# Nanobody design against a VapC family ribonuclease

The target was a VapC toxin family PIN domain ribonuclease from the Telluria group.

Target sequence: MSAKCFLDTNTLVYILQGKEPLPGAKLSQAEAEANRKGEITLRLLQSSDIAIGVQVCNELCNIALRKGFNWLKTKEMLSALQLLSADILPLTLAVHKRGIFLHDKYRFHFYDALLLAAAIESGCAVFYSEDMQHGQIIENRLTIQNPFKV

Starting nanobody binder (both chains numbered sequentially): QVQLQESGGGLVQAGGSLRLSCAASGRNVSDYDYGWFRKAPGKEREFVAAIKWSNGKTYYADSVKGRFAFSRDNAKNTVYLQMNSLKPEDTAVYYCVAGFILIVDGTVWPFLIYWGQGTQVTVSS

Backbone model:
């Protein structure tokens, strides 16, 4: 049985940010790197027991609208995530209180602490994030991993 | 850079057969899902078939199920679409795709896929 994994919002953004070039056209180095990260995230979605929170879904919507990502593709990804995930964790008072605790103890930015709290409350063993310390163990139960680290 | 080259299209009479090929080159081509989409004049692009990297399982649109067979040769990084019992409705430009084709409860979501240039298939009455 694979370990349950929680995905940070920014990890999922790479799927929407990705570029599909016309035949024969080349991606820039930045575009190719974004595509590489999106591909890794898609492999995680298909090979892992994934949890997400409603807050992740909301953040994806906000980012997609603000950055002008394709709205139909965004809705399709949200639909796919709902079918792939057994649970989409609501933002509860318990998650909020644990978020405050994690912020105080570890000094994470509050919304990062909130996502970590959701991961713990959903029973995840792994939290995938590019922006946090790879290998850090939270509360002896949640390991932060950078999925893009070579 | 991923590059896909389709071949095997042409003109065929209804009831006939064609075999499409798609050769892939570039980074990660052995690790992608592969698929075929088609675009007929006046219609939106539609899914035809997919083969998943992880387990080799094939999936087909209802309109082609039982008539088309999708296969993959990992050593050559080439995929094939055997099209039998062709109908005039199958007339379209067929595009090979490589990347990530998520299939859940019969719904197909292609994400981060690379497209070939297409090959014309024309089925005459």
């Amino acid at each position: 049985m694979s370990a349950k994994c929680f995905l940070d919002t920014n990890t999922l953004v790479y799927i929407l940010q990705g570029k599909e070039p016309l035949p024969g056209a080349k991606l820039s180095q930045a575009e190719a790197e974004a595509n590489r990260k999106g591909e890794i995230t898609l492999r995680l979605l298909q090979s892992s027991d994934i949890a997400i929170g409603v807050q992740v879904c909301n953040e994806l919507c906000n980012i997609a609208l603000r950055k002008g990502f394709n709205w139909l593709k965004t809705k399709e990804m949200l639909s796919a995530l709902q079918l792939l995930s057994a649970d989409i964790l609501p933002l509860t008072l318990a998650v909020h209180k644990r978020g405050i605790f994690l912020h105080d103890k570890y000094r994470f930015h509050f919304y990062d602490a909130l996502l970590l709290a959701a991961a713990i409350e959903s029973g995840c063993a792994v939290f995938y994030s590019e922006d946090m310390q790879h290998g850090q163990i939270i509360e002896n139960r949640l390991t932060i991993q950078n999925p893009f680290k070579v | 850079q991923v590059q896909l080259q389709e071949s095997g299209g042409g003109l065929v009479q209804a009831g006939g057969s064609l075999r499409l090929s798609c050769a892939a080159s570039g980074r990660n081509v052995s690790d992608y899902d592969y698929g075929w989409f088609r675009k007929a004049p006046g219609k939106e692009r539609e899914f035809v078939a997919a083969i998943k990297w992880s387990n080799g399982k094939t999936y087909y649109a209802d309109s082609v199920k039982g008539r088309f067979a999708f296969s993959r040769d990992n050593a050559k990084n080439t995929v094939y679409l055997q099209m039998n019992s062709l109908k005039p409705e199958d007339t379209a430009v067929y595009y090979c795709v490589a990347g990530f084709i998520l299939i859940v409860d019969g719904t197909v979501w292609p994400f981060l896929i690379y497209w070939g240039q297409g090959t014309q298939v024309t089925v005459s009455s």

All structures and binding effects here were predictions from a computer model, presumably reasonable guesses but never measured.

## The CDR1 and CDR3 contact surface

In step 1, Tyr32→Lys and Trp109→Leu in the binder were expected to leave affinity intact. Lys32 replaced the tyrosine's packing and hydrogen bond to the target's Glu39 with a salt bridge. Trp109 had covered the target's Glu76, Ser79, Ala80 and Leu83, whereas the smaller leucine reached only Glu76. The effects may have cancelled, and the starting sequence remained the working design.

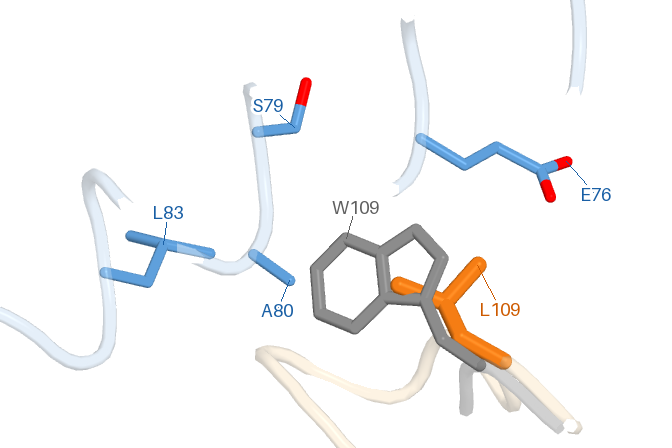
Trp109→Leu beside the target's Glu76, Ser79, Ala80 and Leu83, with the old side chain gray, the new one orange and target residues blue. In every panel, a dashed line is a polar contact in that particular model; the text counts only contacts that most of the models share.

Step 2 built Asn28→Leu and Phe111→Tyr into the working design, giving a much weaker predicted binder that could not be placed reliably. Asn28 had only grazed the target's Glu39, but Phe111 had nestled against the target's Ile15, Leu42, Lys73 and Met77. A hydroxyl in such greasy surroundings was the likelier problem. Neither edit was kept.

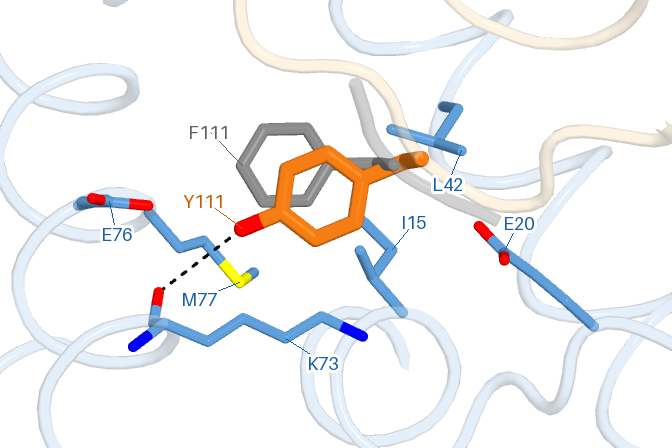
Phe111→Tyr with the target's Ile15, Leu42, Lys73 and Met77.

Introducing Asp33→Lys and Ile113→Tyr in step 3 gave far looser predicted binding, with no dependable binding position. Asp33 had brushed the target's Gln46, and Ile113 had bonded to the target's Glu20 through its backbone, which tyrosine could also offer. These contacts did not explain the loss, and the pair was dropped.

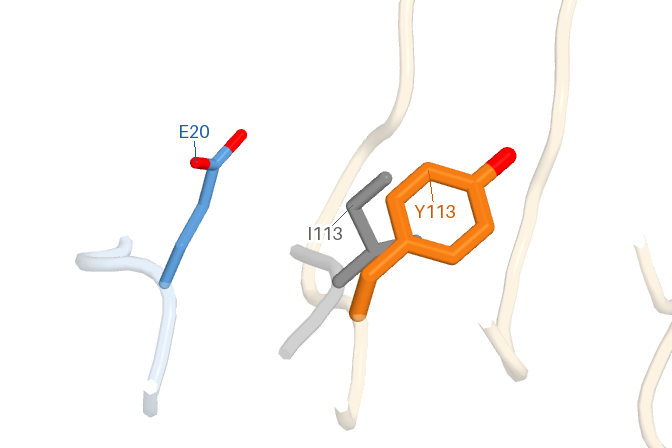
Ile113→Tyr next to the target's Glu20.

Step 4, Phe100→Val, Leu102→Ala and Leu112→Pro, was flagged for a large predicted affinity loss and discarded. The complex became uncertain. On the target, Phe100 had lain against Glu39, Leu42 and Arg43, Leu102 against Gln46, and Leu112 against Gly18, Gly38, Glu39 and Leu42. Besides the loss of bulk, proline lacks a backbone NH, which probably threatened Leu112's hydrogen bond to the target's Glu20.

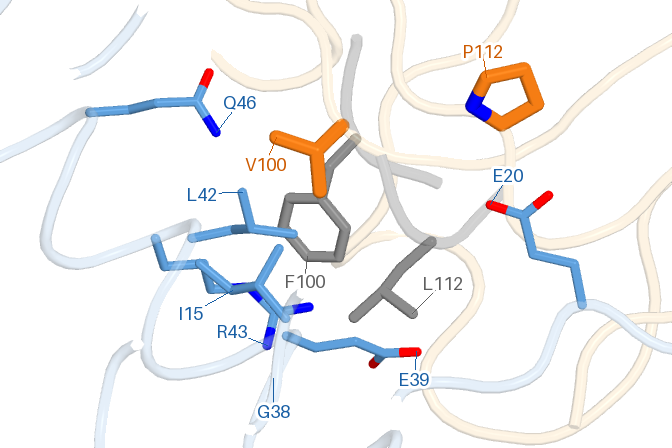
Leu112→Pro and Phe100→Val laid onto the earlier design's pose, near the target's Glu20, Glu39, Leu42 and Arg43.

## The target helices bearing Arg43 and Ala80

Introduced in step 5, Asp31→Glu and Pro110→Ser were a predicted improvement for binding and entered the working design. Asp31 had scarcely reached the target's Arg43, while the longer glutamate formed a salt bridge with it. Ser110 retained proline's backbone hydrogen bond to the target's Lys73, and the binder's Leu102 shifted from the target's Gln46 to Ala80. The bridge was a plausible contributor, though neither edit was tested alone.

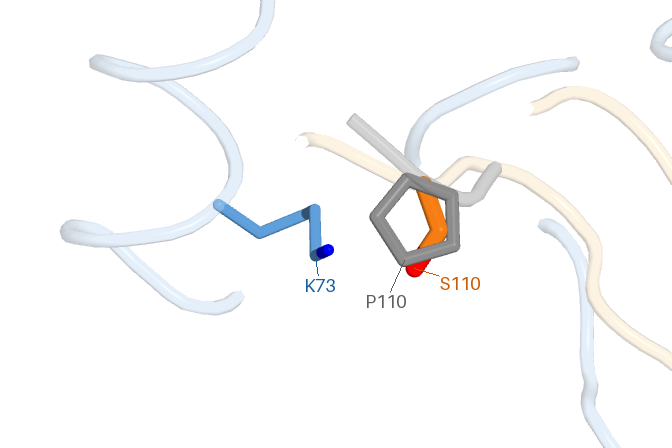
Pro110→Ser beside the target's Lys73.

In step 6, Leu102→Ile and Trp109→Phe were expected to raise affinity, and both were carried forward. Ile102 rested against the target's Gln46 and Leu84 instead of Ala80, and Phe109 covered the same helical patch as tryptophan had. The binder's Gln117 gained contact with the target's Pro23. A better nonpolar fit may have outweighed the loss of two polar links, from the binder's Glu31 and Tyr114 to the target's Arg43 and Glu39, respectively.

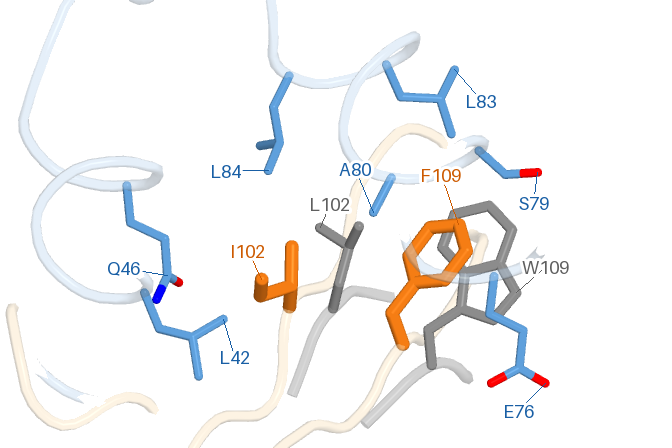
Trp109→Phe and Leu102→Ile against the target's Gln46, Glu76, Ser79, Ala80, Leu83 and Leu84.

## Around the target's Leu42

The step 7 variant, Phe109→His with Leu112→Lys, was by far the weaker predicted binder and was set aside. His109 touched only the target's Glu76. Lys112 lost leucine's backbone bond to the target's Glu20, instead lying along the target's Ile15, Asn35 and Leu42 and hydrogen bonding to Asn35 and the backbone of Tyr14 and Gln17. These bonds may not have repaid the cost of burying a charge and shrinking the contact at 109.

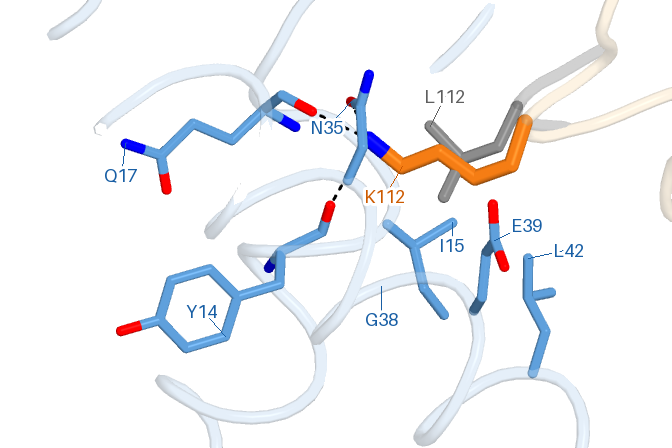
Leu112→Lys among the target's Tyr14, Ile15, Gln17, Asn35 and Leu42.

With Tyr32→Phe, Phe100→Leu and Ile102→Phe, step 8 showed much looser predicted binding and was not kept. Lacking the hydroxyl, Phe32 lost its hold on the target's Glu39. Leu100 also left Glu39, touching the target's Leu42, Arg43 and Gln46, while Phe102 added Leu42 to isoleucine's contacts. The lost hydrogen bond or crowding by the new ring could have been responsible.

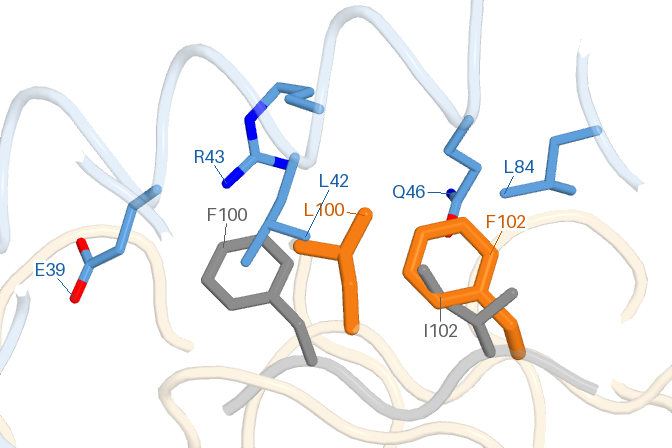
Phe100→Leu and Ile102→Phe near the target's Glu39, Leu42, Arg43, Gln46 and Leu84.

Step 9, Ile102→Leu, Leu112→Arg and Tyr114→Arg, drew a flag for a large predicted affinity loss and was dropped. No trustworthy complex emerged. Leucine at 102 had been tolerated earlier, so suspicion fell on the arginines, which put charge where Leu112 had met the target's Leu42 and Tyr114 the target's Pro21.

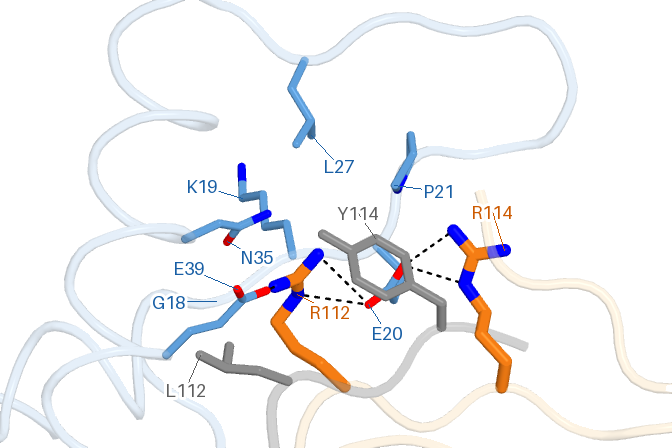
Leu112→Arg and Tyr114→Arg near the target's Gly18, Glu20, Pro21, Asn35 and Glu39.

## The rim at Leu83 and the patch at Ile15

Introduced in step 10, Ser54→Asn and Asp105→Arg were a neutral change for predicted binding and were not adopted. Neither residue at 54 engaged the target steadily. Arg105 leaned on the target's Leu83, which aspartate had only skimmed, apparently to little benefit.

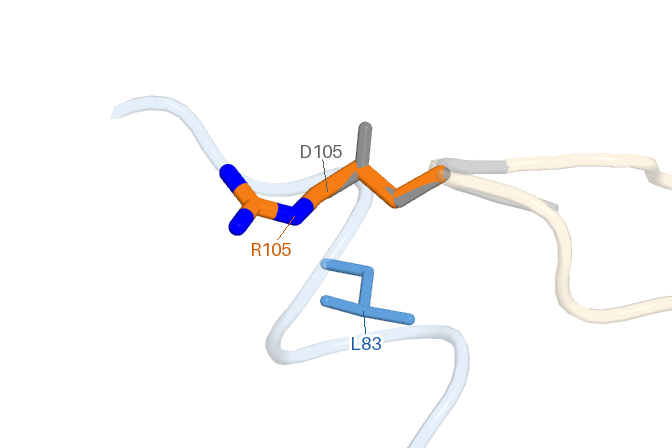
Asp105→Arg beside the target's Leu83.

In step 11, Tyr32→Thr and Phe111→Tyr were expected to lower affinity sharply, and were discarded. Threonine was probably too short to replace tyrosine's bond to the target's Glu39. Tyr111 kept the target's Ile15 and Leu42 but moved toward Gly18, abandoning Lys73, Met77 and Ala80. The binder's Leu112 lost its backbone bond to the target's Glu20, and packing thinned at binder positions 102 and 109. As in step 2, the added hydroxyl was suspect but not isolated.

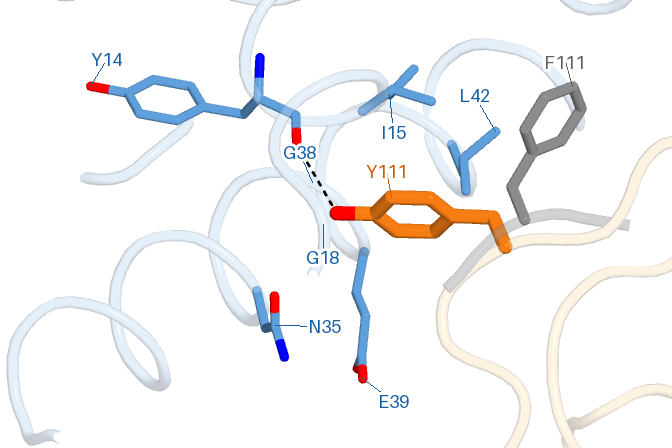
Phe111→Tyr with the target's Ile15, Gly18 and Leu42.

Step 12 built Ser110→Glu and Phe111→Trp from the working design, yielding a weaker predicted binder that was not retained. Glu110 added a salt bridge to its backbone bond with the target's Lys73. Trp111 exchanged the target's Lys73 for Glu76 while keeping phenylalanine's other neighbours. The contacts looked favorable and did not explain the decline, although the larger ring may have fitted less comfortably.

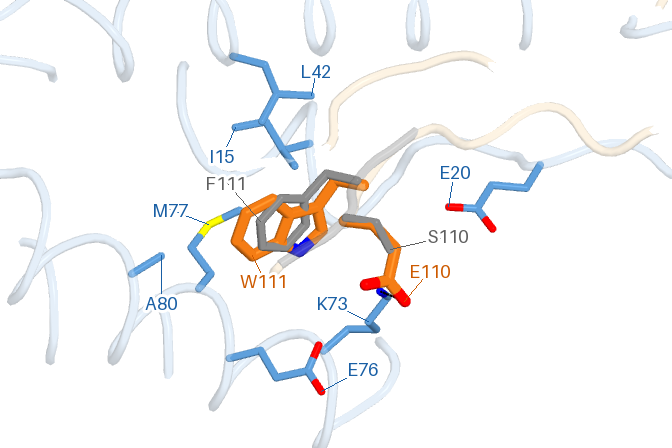
Phe111→Trp and Ser110→Glu with the target's Ile15, Leu42, Lys73, Glu76, Met77 and Ala80.

## The Glu20 loop and flanking helices

Introducing Phe109→Leu and Ile113→His in step 13 gave far looser predicted binding, so the working design stood. Leu109 held the target's Glu76 and Ala80 but released Ser79 and Leu83. His113 preserved the backbone bond to the target's Glu20. Since Leu109 had been tolerated in step 1, either histidine or the changed surroundings probably mattered.

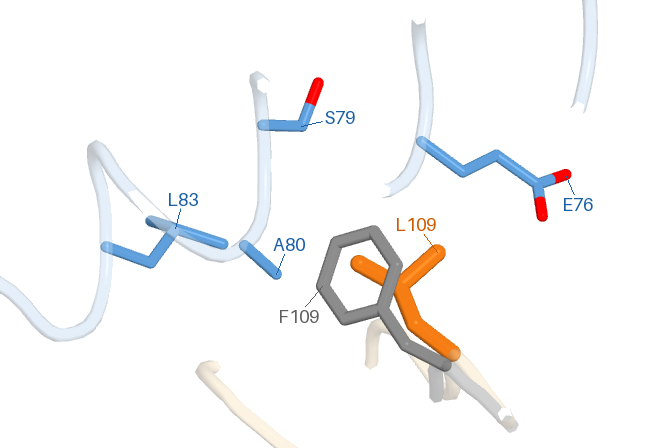
Phe109→Leu against the target's Glu76, Ser79, Ala80 and Leu83.

Step 14, Arg27→His and Phe100→Gly, was flagged as a possible no-op for predicted affinity and not adopted. Position 27 had no lasting target contact either way. Gly100 gave up the ring's packing and merely brushed the target's Leu42, while the binder's Tyr114 regained its bond to the target's Glu39. The ring thus seemed dispensable, and its absence alone was unlikely to explain steps 4 and 8.

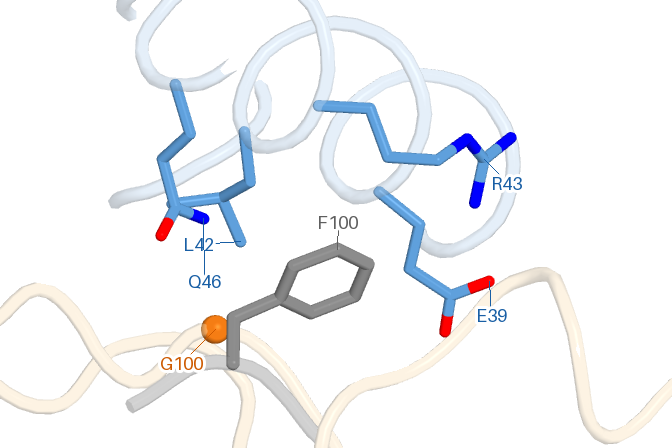
Phe100→Gly near the target's Glu39, Leu42, Arg43 and Gln46.

Introduced in step 15, Asp105→Arg, Thr107→Arg and Ile113→Leu were a predicted improvement for binding and joined the working design. Arg105, like aspartate, only grazed the target's Leu83, and Arg107 came lightly against the target's Ser79 and Leu83, where threonine had made no stable contact. Leu113 kept the backbone bond to the target's Glu20, and the binder's framework Trp115 gained a hydrogen bond to that glutamate. This may have helped, but no single edit could be credited.

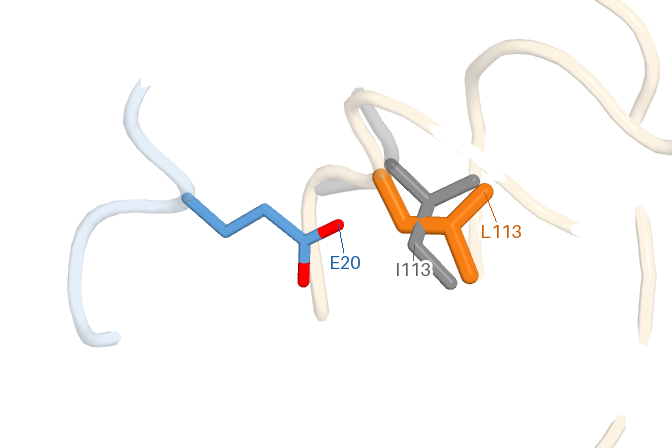
Ile113→Leu next to the target's Glu20.

In step 16, Phe100→Arg and Leu113→Lys were expected to lower affinity greatly, and neither was kept. Arg100 left the target's Glu39 and sat close to the target's Arg43, so like charges probably repelled. Lys113 retained the backbone bond to the target's Glu20, but the binder's Gln1 and Ser110 lost hydrogen bonds to the target's Leu27 and Lys73, respectively.

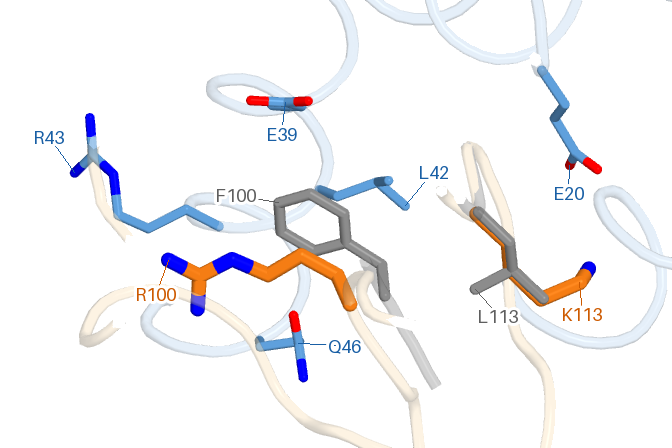
Phe100→Arg and Leu113→Lys with the target's Glu20, Glu39, Leu42 and Arg43.

The step 17 variant, Phe100→Arg, Val104→Trp and Phe111→Asn, was a much weaker predicted binder, with no well-defined placement, and was dropped. Arginine again risked repulsion, tryptophan may have crowded Val104's spot on the target's Leu83 and Leu84, and the small, polar asparagine could hardly replace Phe111's nonpolar packing.

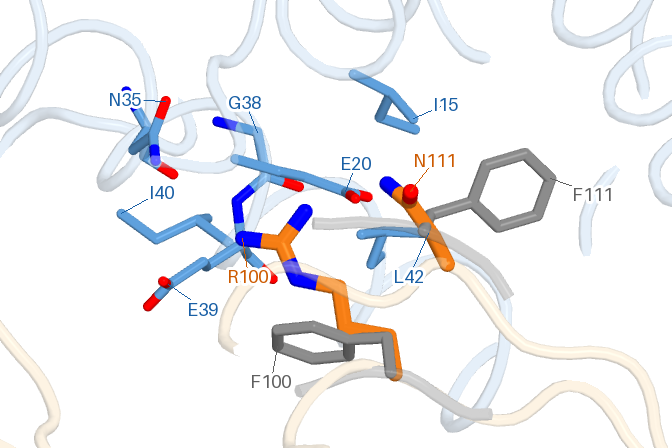
Phe111→Asn and Phe100→Arg laid onto the earlier design's pose, near the target's Ile15, Glu39 and Leu42.

With Asn28→Asp and Lys57→Arg, step 18 showed steady predicted binding and left the working design unchanged. Asp28 approached the target's like-charged Glu39, where asparagine had made no lasting contact, at no evident cost. Position 57 stayed clear of the target with either side chain.

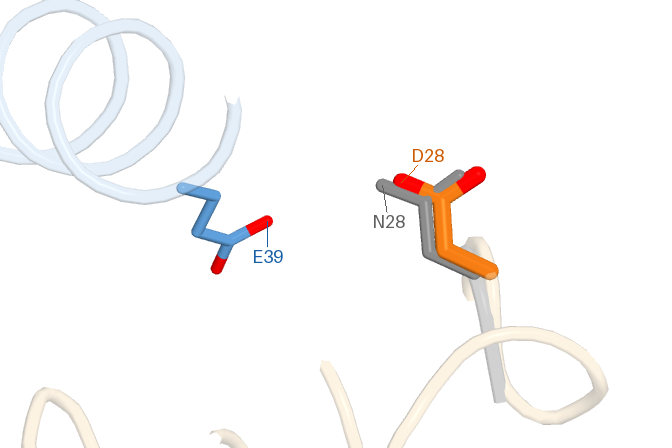
Asn28→Asp near the target's Glu39.

## The resulting interface

The best design came from step 15 and combined Asp31→Glu, Leu102→Ile, Asp105→Arg, Thr107→Arg, Trp109→Phe, Pro110→Ser and Ile113→Leu. It was predicted to bind far better than the start, through a confidently modelled interface.

Final sequence: QVQLQESGGGLVQAGGSLRLSCAASGRNVSEYDYGWFRKAPGKEREFVAAIKWSNGKTYYADSVKGRFAFSRDNAKNTVYLQMNSLKPEDTAVYYCVAGFIIIVRGRVFSFLLYWGQGTQVTVSS

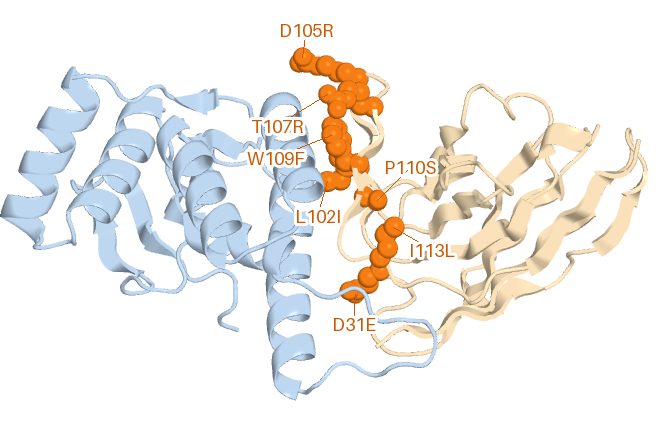
The whole final complex, with the target pale blue, the binder pale orange and side chains differing from the start as orange spheres.

The predictions favored a nonpolar CDR3 core: Phe111 against the target's Ile15, Leu42 and Met77, Leu112 beside the target's Gly38 and Leu42, Phe109 across the target's helix from Glu76 to Leu83, and compact Ile102 and Val104 at the target's Leu84. Around it they favored polar anchors, namely the binder's Tyr32 bonding to the target's Glu39, Glu31 reaching the target's Arg43, and the backbones of 110, 112 and 113 holding the target's Lys73 and Glu20, the latter aided by Trp115.

Because edits came in groups, the warnings were inferences. The predictions disfavored a polar or larger residue at binder position 111, charge or proline at 112, positive charge at 100, aromatic or charged side chains at 113, and a residue at 32 unable to bond to the target's Glu39. Binder positions 27, 28, 54, 57 and 105 appeared more forgiving.